The starting design was a nanobody set against the strands of an EnvC-family murein hydrolase activator from Halomonas, gripping them with all three CDRs and part of its framework. All structures and binding outcomes described here came from computation, and none was measured in the laboratory. Residues are numbered sequentially along each chain, not by an antibody scheme.

Target: GSSRPARQASLPDPGDLPASARRWPWPLDDYRIVRSFGADGRGTLQPMLLATDRGAQAKSVADGEVRFAESMRQLGQVVIVHHADNLQSVYALCERPLVANGDSVSRGTAVCEVGYSNDTERFDLLFDLRHGGKPIDPRRVLR

Starting nanobody: EVQLVESGGGLVQAGGSLRLSCVASGITLGNRFMAWYRQPPGNERDWVATIWNDLTFYADSVKGRFTVSRDNAKNTLYLQMNSLEPEDTATYYCWDLDSNIWGQGTLVTVSS

This is the structural model for those sequences.
């Protein structure tokens, strides 16, 4: 990637990311970051958590193919989209998927409806980005 | 070239146990998102279990009975199957998200 004059706090690290992984939209139209990506106090990497409103739909951050869409009791409905350059986006804590494994999606395609978490009393989307199977900070890629 | 090779299937009585193996080549398992699926005779392929980093996830039908794990030194994904039921009879496949490669499958038959 390359830098632009109007700097952003979330500019991608040009050495670690493919060119296709820049300036992707956020997966929600309205959101509040309630947990940033990063290591917790025990050093465990935690995915980003985005609070939103009832009925919100998470949207694919880029063109891709749905490679996983299953219910995981600990994570609700989970959708994973495979993108160019071995990038993947993960949408979890969903109430229902809006796509099926094998579907092609465009950037902005609704992939799941965000679910309600009794533990937090919020509608939270768990959102993760991965490159070559390794998690990356979404704020390096999202605009 | 990525290849996944399953083994360990066979005939077992209800209540029994089996351990399936999936040996990978062309990739290092590491912390990859990998899953076991199964295809019962005459049916669609169903998700069974996933390992992702150090987290594991299970379909409701196998929770508490099956355990997915991996041994990175042997580049092998495992599925430990306990308390087997006739409904577990299927061909079991291992799958790697990144490569979208499936193994050839290993047949598990559970007799009553």
């Amino acid at each position: 990637g390359s830098s632009r004059p109007a700097r952003q706090a979330s500019l991608p690290d040009p050495g670690d990311l493919p060119a296709s992984a820049r300036r992707w939209p956020w997966p929600l139209d309205d959101y509040r970051i309630v947990r940033s990506f990063g290591a917790d106090g025990r050093g465990t990497l935690q995915p980003m958590l985005l609070a939103t409103d009832r009925g919100a739909q998470a949207k694919s951050v880029a063109d891709g193919e749905v490679r996983f869409a299953e219910s995981m009791r600990q994570l609700g409905q989970v959708v994973i989209v495979h993108h160019a350059d071995n990038l993947q986006s993960v949408y979890a804590l969903c109430e229902r998927p809006l796509v099926a494994n094998g579907d092609s999606v465009s950037r902005g395609t609704a992939v799941c409806e965000v679910g309600y978490s009794n533990d937090t009393e919020r509608f939270d989307l768990l959102f993760d980005l991965r490159h070559g199977g390794k998690p990356i900070d979404p704020r390096r890629v999202l605009r | 070239e990525v290849q996944l090779v399953e083994s360990g299937g066979g005939l077992v009585q209800a209540g029994g146990s089996l351990r399936l193996s999936c040996v990978a080549s062309g990739i290092t398992l590491g912390n990859r998102f990998m899953a076991w699926y199964r295809q019962p005779p005459g049916n669609e392929r169903d998700w069974v279990a996933t390992i992702w980093n150090d987290l594991t996830f299970y379909a409701d039908s196998v929770k508490g009975r099956f355990t997915v794990s991996r041994d990175n030194a042997k580049n092998t994904l495992y599925l430990q199957m306990n308390s087997l039921e006739p409904e577990d009879t299927a061909t079991y496949y291992c799958w790697d998200l990144d490569s979208n490669i499936w193994g050839q499958g290993t047949l598990v038959t559970v007799s009553s």

The binder's F33, W47, T50 and F57 gathered around a largely hydrophobic target patch formed by F68, M72, L75 and I80. Its W52 lay against the target's V90, D128 and R130, and its D60 formed a salt bridge with the target's R73. In CDR3, W95, L97, D98 and N100 converged on the target's R67. Each variant was made from the best design so far, the incumbent, and compared with it.

The first variant changed F to G at position 33 in CDR1, removing a ring that rested on the target's F68, M72 and I80. It was expected to be a far weaker binder, and no reliable pose emerged. Glycine probably left a cavity in the hydrophobic center of the interface.

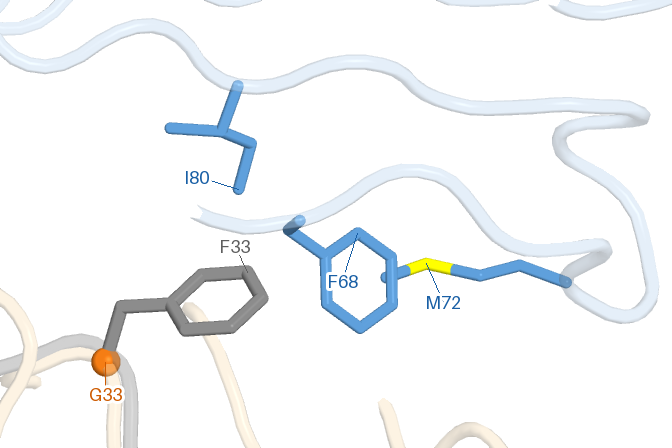
F to G at position 33 beside the target's F68, M72 and I80, with the old side chain gray, the new residue orange and the target blue. These views use one predicted model apiece and draw its polar contacts as dashes; the text counts only contacts that most of the models share.

Next came L to R at position 97. The leucine lay against the target's R67 and I80, and its backbone hydrogen-bonded to R67. The mutation was computed to be highly unfavorable, leaving the binding mode uncertain. A positive charge plausibly fitted poorly between an isoleucine and another arginine.

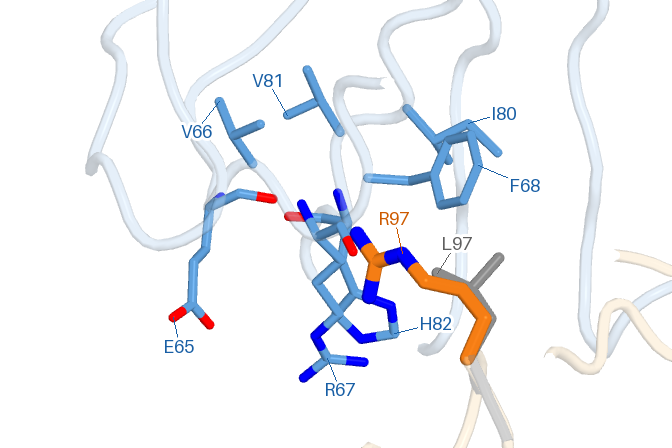
L to R at position 97, overlaid on the earlier pose, near the target's R67, F68, I80 and H82.

The third variant combined N to D at position 53, which grazed the target's R130, with L to N at position 97, the contact to R67 and I80. A weaker binder was expected. D53 only brushed the target's R130 and P135. N97 kept the backbone bond but not the packing, and the binder's D98 lost a hydrogen bond to the target's G133. The lost packing was a plausible cause, though this variant alone could not separate the mutations.

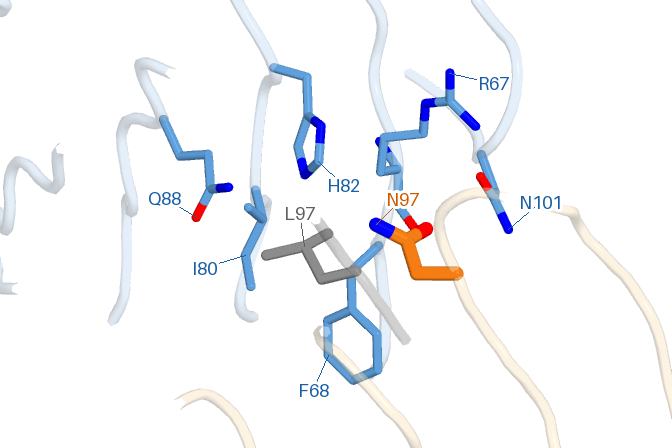
L to N at position 97, with the target's R67, I80, H82 and Q88.

D to F at position 98 replaced a residue that hydrogen-bonded to the target's Q88 and the backbone of G133, and through its own backbone to R67. This was computed to be unfavorable. The phenylalanine touched Q88, R130 and G133 but made none of those bonds, suggesting that the rigid ring displaced the backbone from R67.

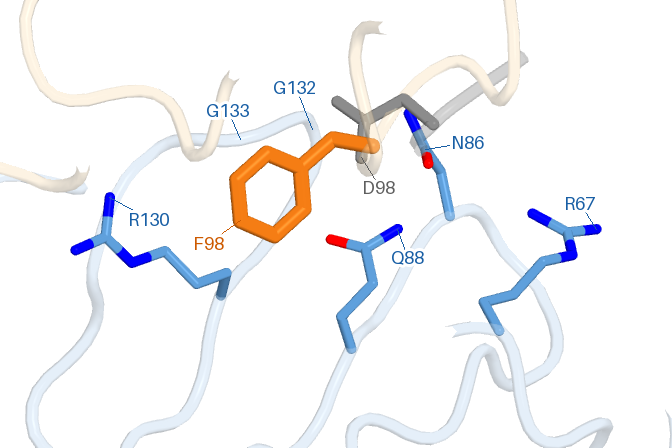
D to F at position 98, with the target's R67, Q88, R130 and G133.

Another variant paired F to Y at position 33, over the target's F68, M72 and I80, with F to H at position 57, against M72 and L75. It was expected to bind far more weakly and could not be placed with confidence. Both mutations brought polar atoms to a hydrophobic surface, so either might have been responsible.

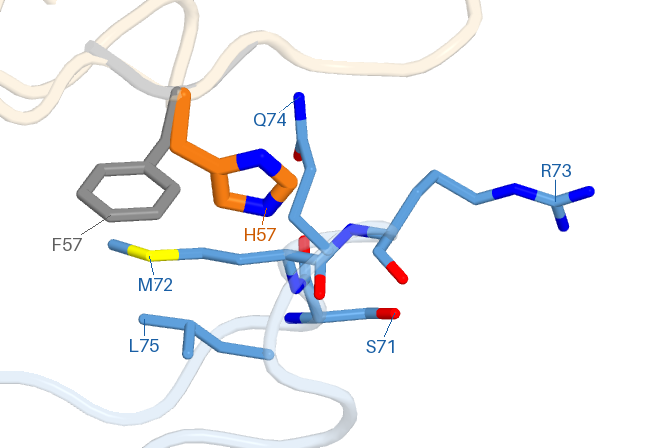
F to H at position 57, overlaid on the earlier pose, near the target's M72, R73 and L75.

N to D at position 53 was then made alone, at the residue that just reached the target's R130. The change was computed to be highly favorable, and the variant became the incumbent. D53 formed a salt bridge with R130, although the bridge from the binder's D60 to the target's R73 disappeared. Adding a negative charge with almost no change in shape probably turned a marginal contact into a useful one. The result also pointed to N97 as the liability in the earlier pair.

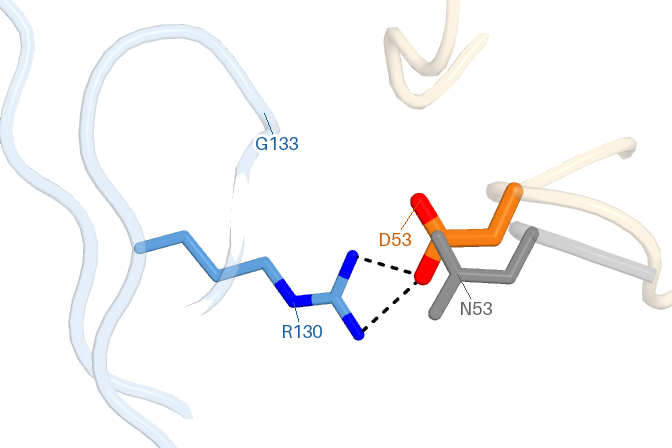
N to D at position 53, with the target's R130 and G133.

F to Y at position 57 added a hydroxyl to the ring lying on the target's M72 and L75. This variant was expected to be a stronger binder and took over as incumbent, retaining D53. Tyrosine touched the same residues, so the contacts did not explain the gain.

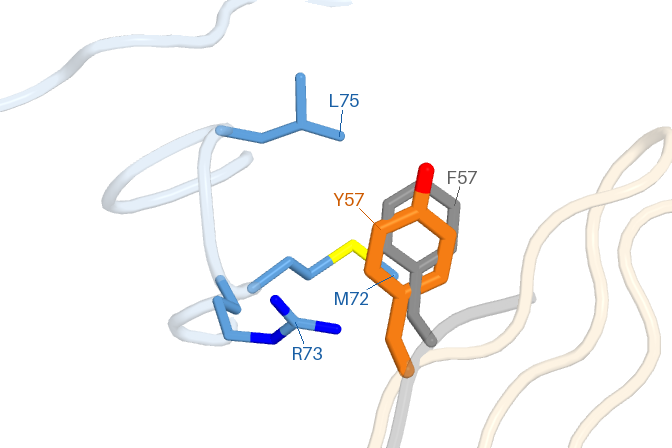
F to Y at position 57, with the target's M72, R73 and L75.

F to L at position 33 placed a smaller hydrophobic residue where the ring met the target's F68, M72 and I80. The computed effect was very unfavorable. Leucine reached only F68, and a renewed contact between the binder's W95 and F68 did not compensate. The site appeared to need the breadth of a ring as well as hydrophobicity.

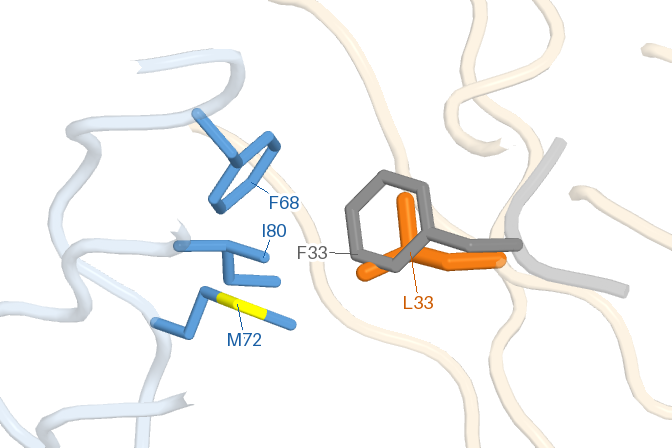
F to L at position 33, with the target's F68, M72 and I80.

G to S at position 30 altered a CDR1 residue with no persistent target contact. Predicted binding was essentially unchanged, and the incumbent stayed. Serine also remained clear of the target, which probably explained the indifference.

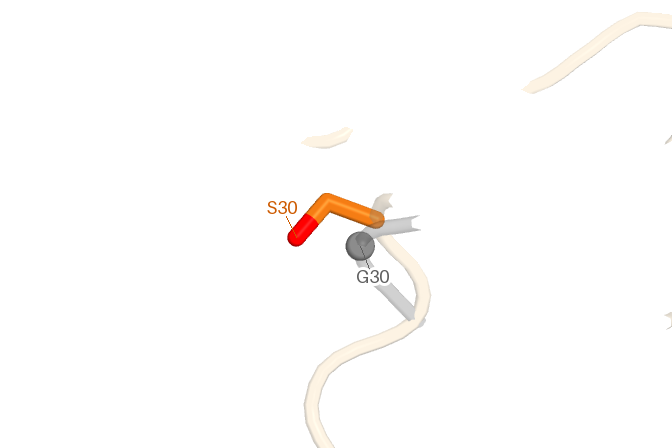
G to S at position 30, with no target residue close enough to be drawn.

L to N at position 97 was next made in the incumbent, again replacing the leucine against the target's R67 and I80. A much weaker binder was expected. Asparagine still touched I80, but exchanged R67 for hydrogen bonds to H82 and Q88. The binder's D98 gained contact with G133, while W95 left R67, W52 left I80, and D53 lost its bridge to R130. The new polar contacts apparently came at the cost of shifting the wider interface.

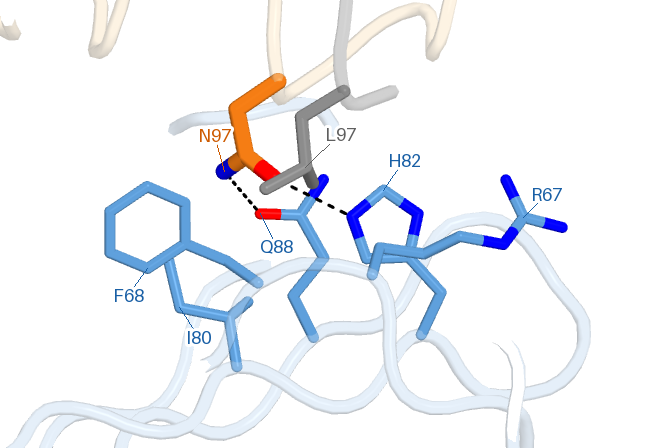
L to N at position 97, with the target's R67, I80, H82 and Q88.

W to Q at position 95 removed the indole resting on the target's R67. This was computed to be strongly unfavorable, with no dependable pose. A flexible amide probably could not replace the broad aromatic face beside the arginine.

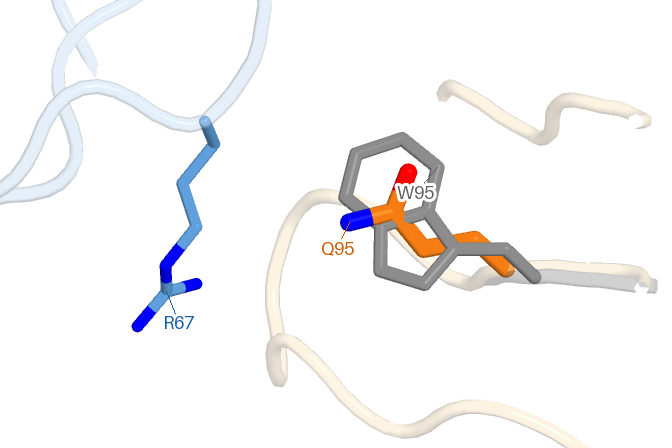
W to Q at position 95, with the target's R67.

The same contact with R67 was at stake in W to P at position 95. The variant was expected to be a far weaker binder, and its placement was unresolved. Besides lacking the indole, proline may have distorted the backbone leading into CDR3.

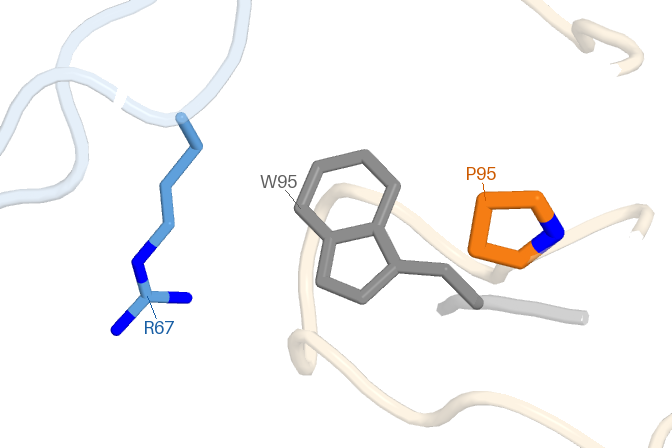
W to P at position 95, with the target's R67.

F to M at position 33 and L to A at position 97 together replaced the binder's contacts on F68, M72 and I80 and on R67 and I80, respectively. The pair was computed to be very unfavorable and gave no trustworthy complex. Both changes probably thinned the packing around the target's I80, but their shares could not be distinguished.

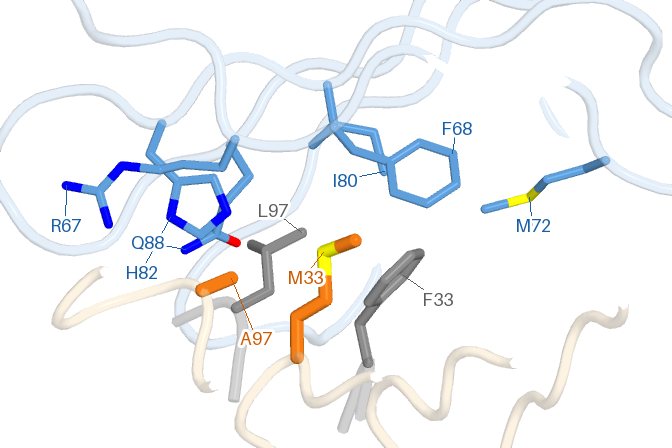
L to A at position 97 and F to M at position 33, with the target's R67, F68, M72 and I80.

F to Y at position 33 was then made alone, on the ring covering the target's F68, M72 and I80. Binding was expected to be much weaker, and no settled pose was found. Unlike position 57, this site seemed to have no room or polar partner for a hydroxyl.

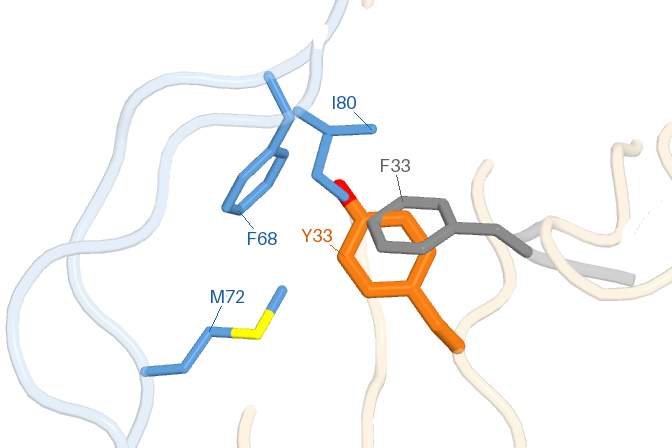
F to Y at position 33, with the target's F68, M72 and I80.

L to Y at position 97 was combined with D to G at position 98. Both original residues bonded to the target's R67 through their backbones, with leucine also touching I80 and aspartate bonding to Q88. The outcome was computed to be highly unfavorable, and the pose was uncertain. Crowding by tyrosine, loosening by glycine, or both could have disturbed the loop.

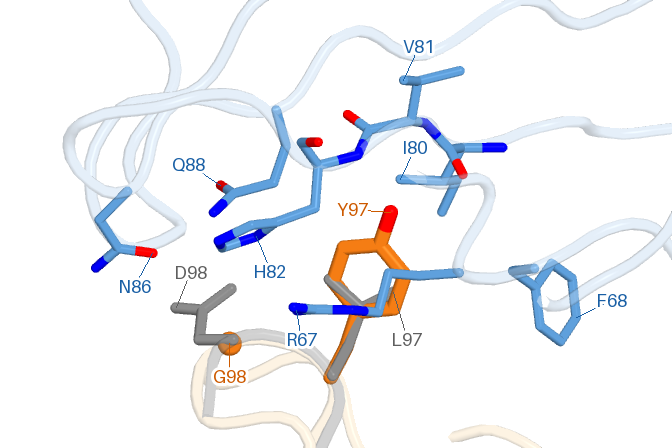
L to Y at position 97 and D to G at position 98, overlaid on the earlier pose, near the target's R67, I80, H82 and Q88.

W to T at position 95 substituted a short, branched residue for the indole against the target's R67. Expected binding fell sharply, with no credible placement. As with glutamine and proline, loss of the large aromatic surface was the likeliest cause.

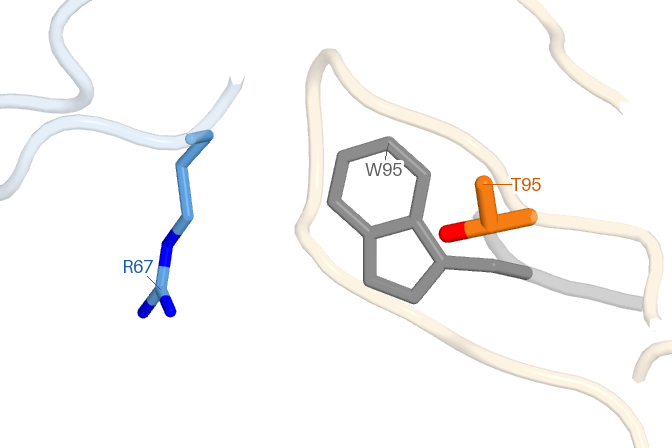
W to T at position 95, with the target's R67.

L to K at position 55, which had no lasting target contact, was combined with D to L at position 98, which hydrogen-bonded to the target's R67 and Q88. The variant was expected to be a stronger binder and became the incumbent. K55 stayed clear of the target, and the binder's W52 lost contact with I80. L98 lay against Q88, G132 and G133 and, unlike phenylalanine, preserved the backbone bond to R67. That fit offered a plausible explanation, but neither mutation was tested alone.

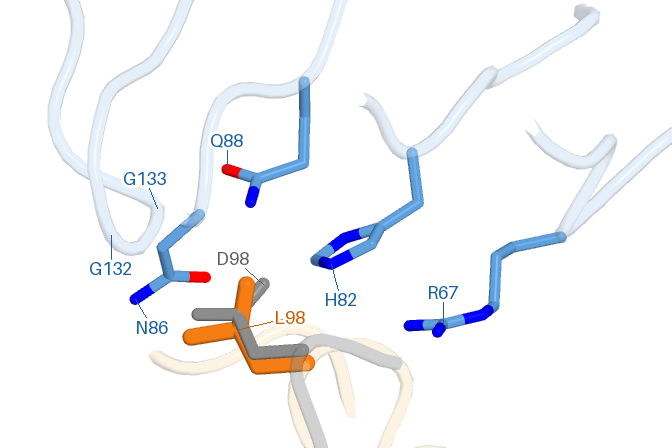
D to L at position 98, with the target's R67, Q88, G132 and G133.

This variant was the best overall, carrying D53, K55, Y57 and L98. It was expected to be a far stronger binder than the starting design, and its interface was predicted with confidence. The bridge from its D60 to the target's R73 was present again, although its K63 also brought a like charge close to R73.

Final nanobody: EVQLVESGGGLVQAGGSLRLSCVASGITLGNRFMAWYRQPPGNERDWVATIWDDKTYYADSVKGRFTVSRDNAKNTLYLQMNSLEPEDTATYYCWDLLSNIWGQGTLVTVSS

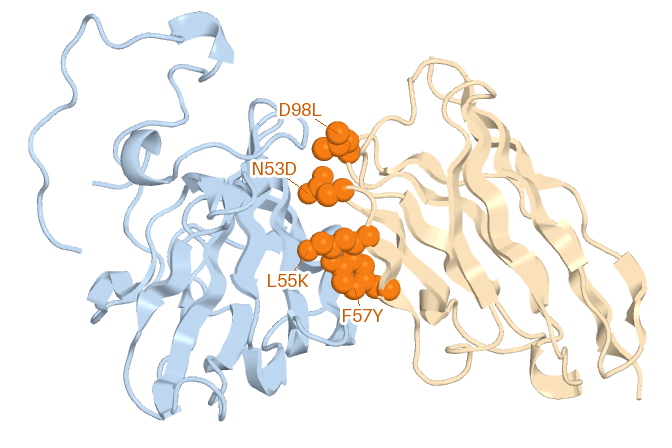
The final complex, with the target pale blue, the binder pale orange and the side chains that differ from the start as orange spheres.

The predictions favored a binder that covered the target's F68, M72 and I80 with phenylalanine at position 33, flanked by W47 and by tyrosine at position 57 over M72 and L75. At the target's R67, they favored tryptophan at position 95, leucine at position 97, and backbone hydrogen bonds from positions 97 and 98. Aspartate at position 53 suited the target's R130. Leucine at position 98 appeared compatible with Q88 and the adjacent glycines, though its benefit was not separated from that of K55. The changes to avoid, by these predictions, were a smaller or hydroxylated side chain at position 33, loss of the indole at 95, polar or positively charged residues at 97, and phenylalanine at 98.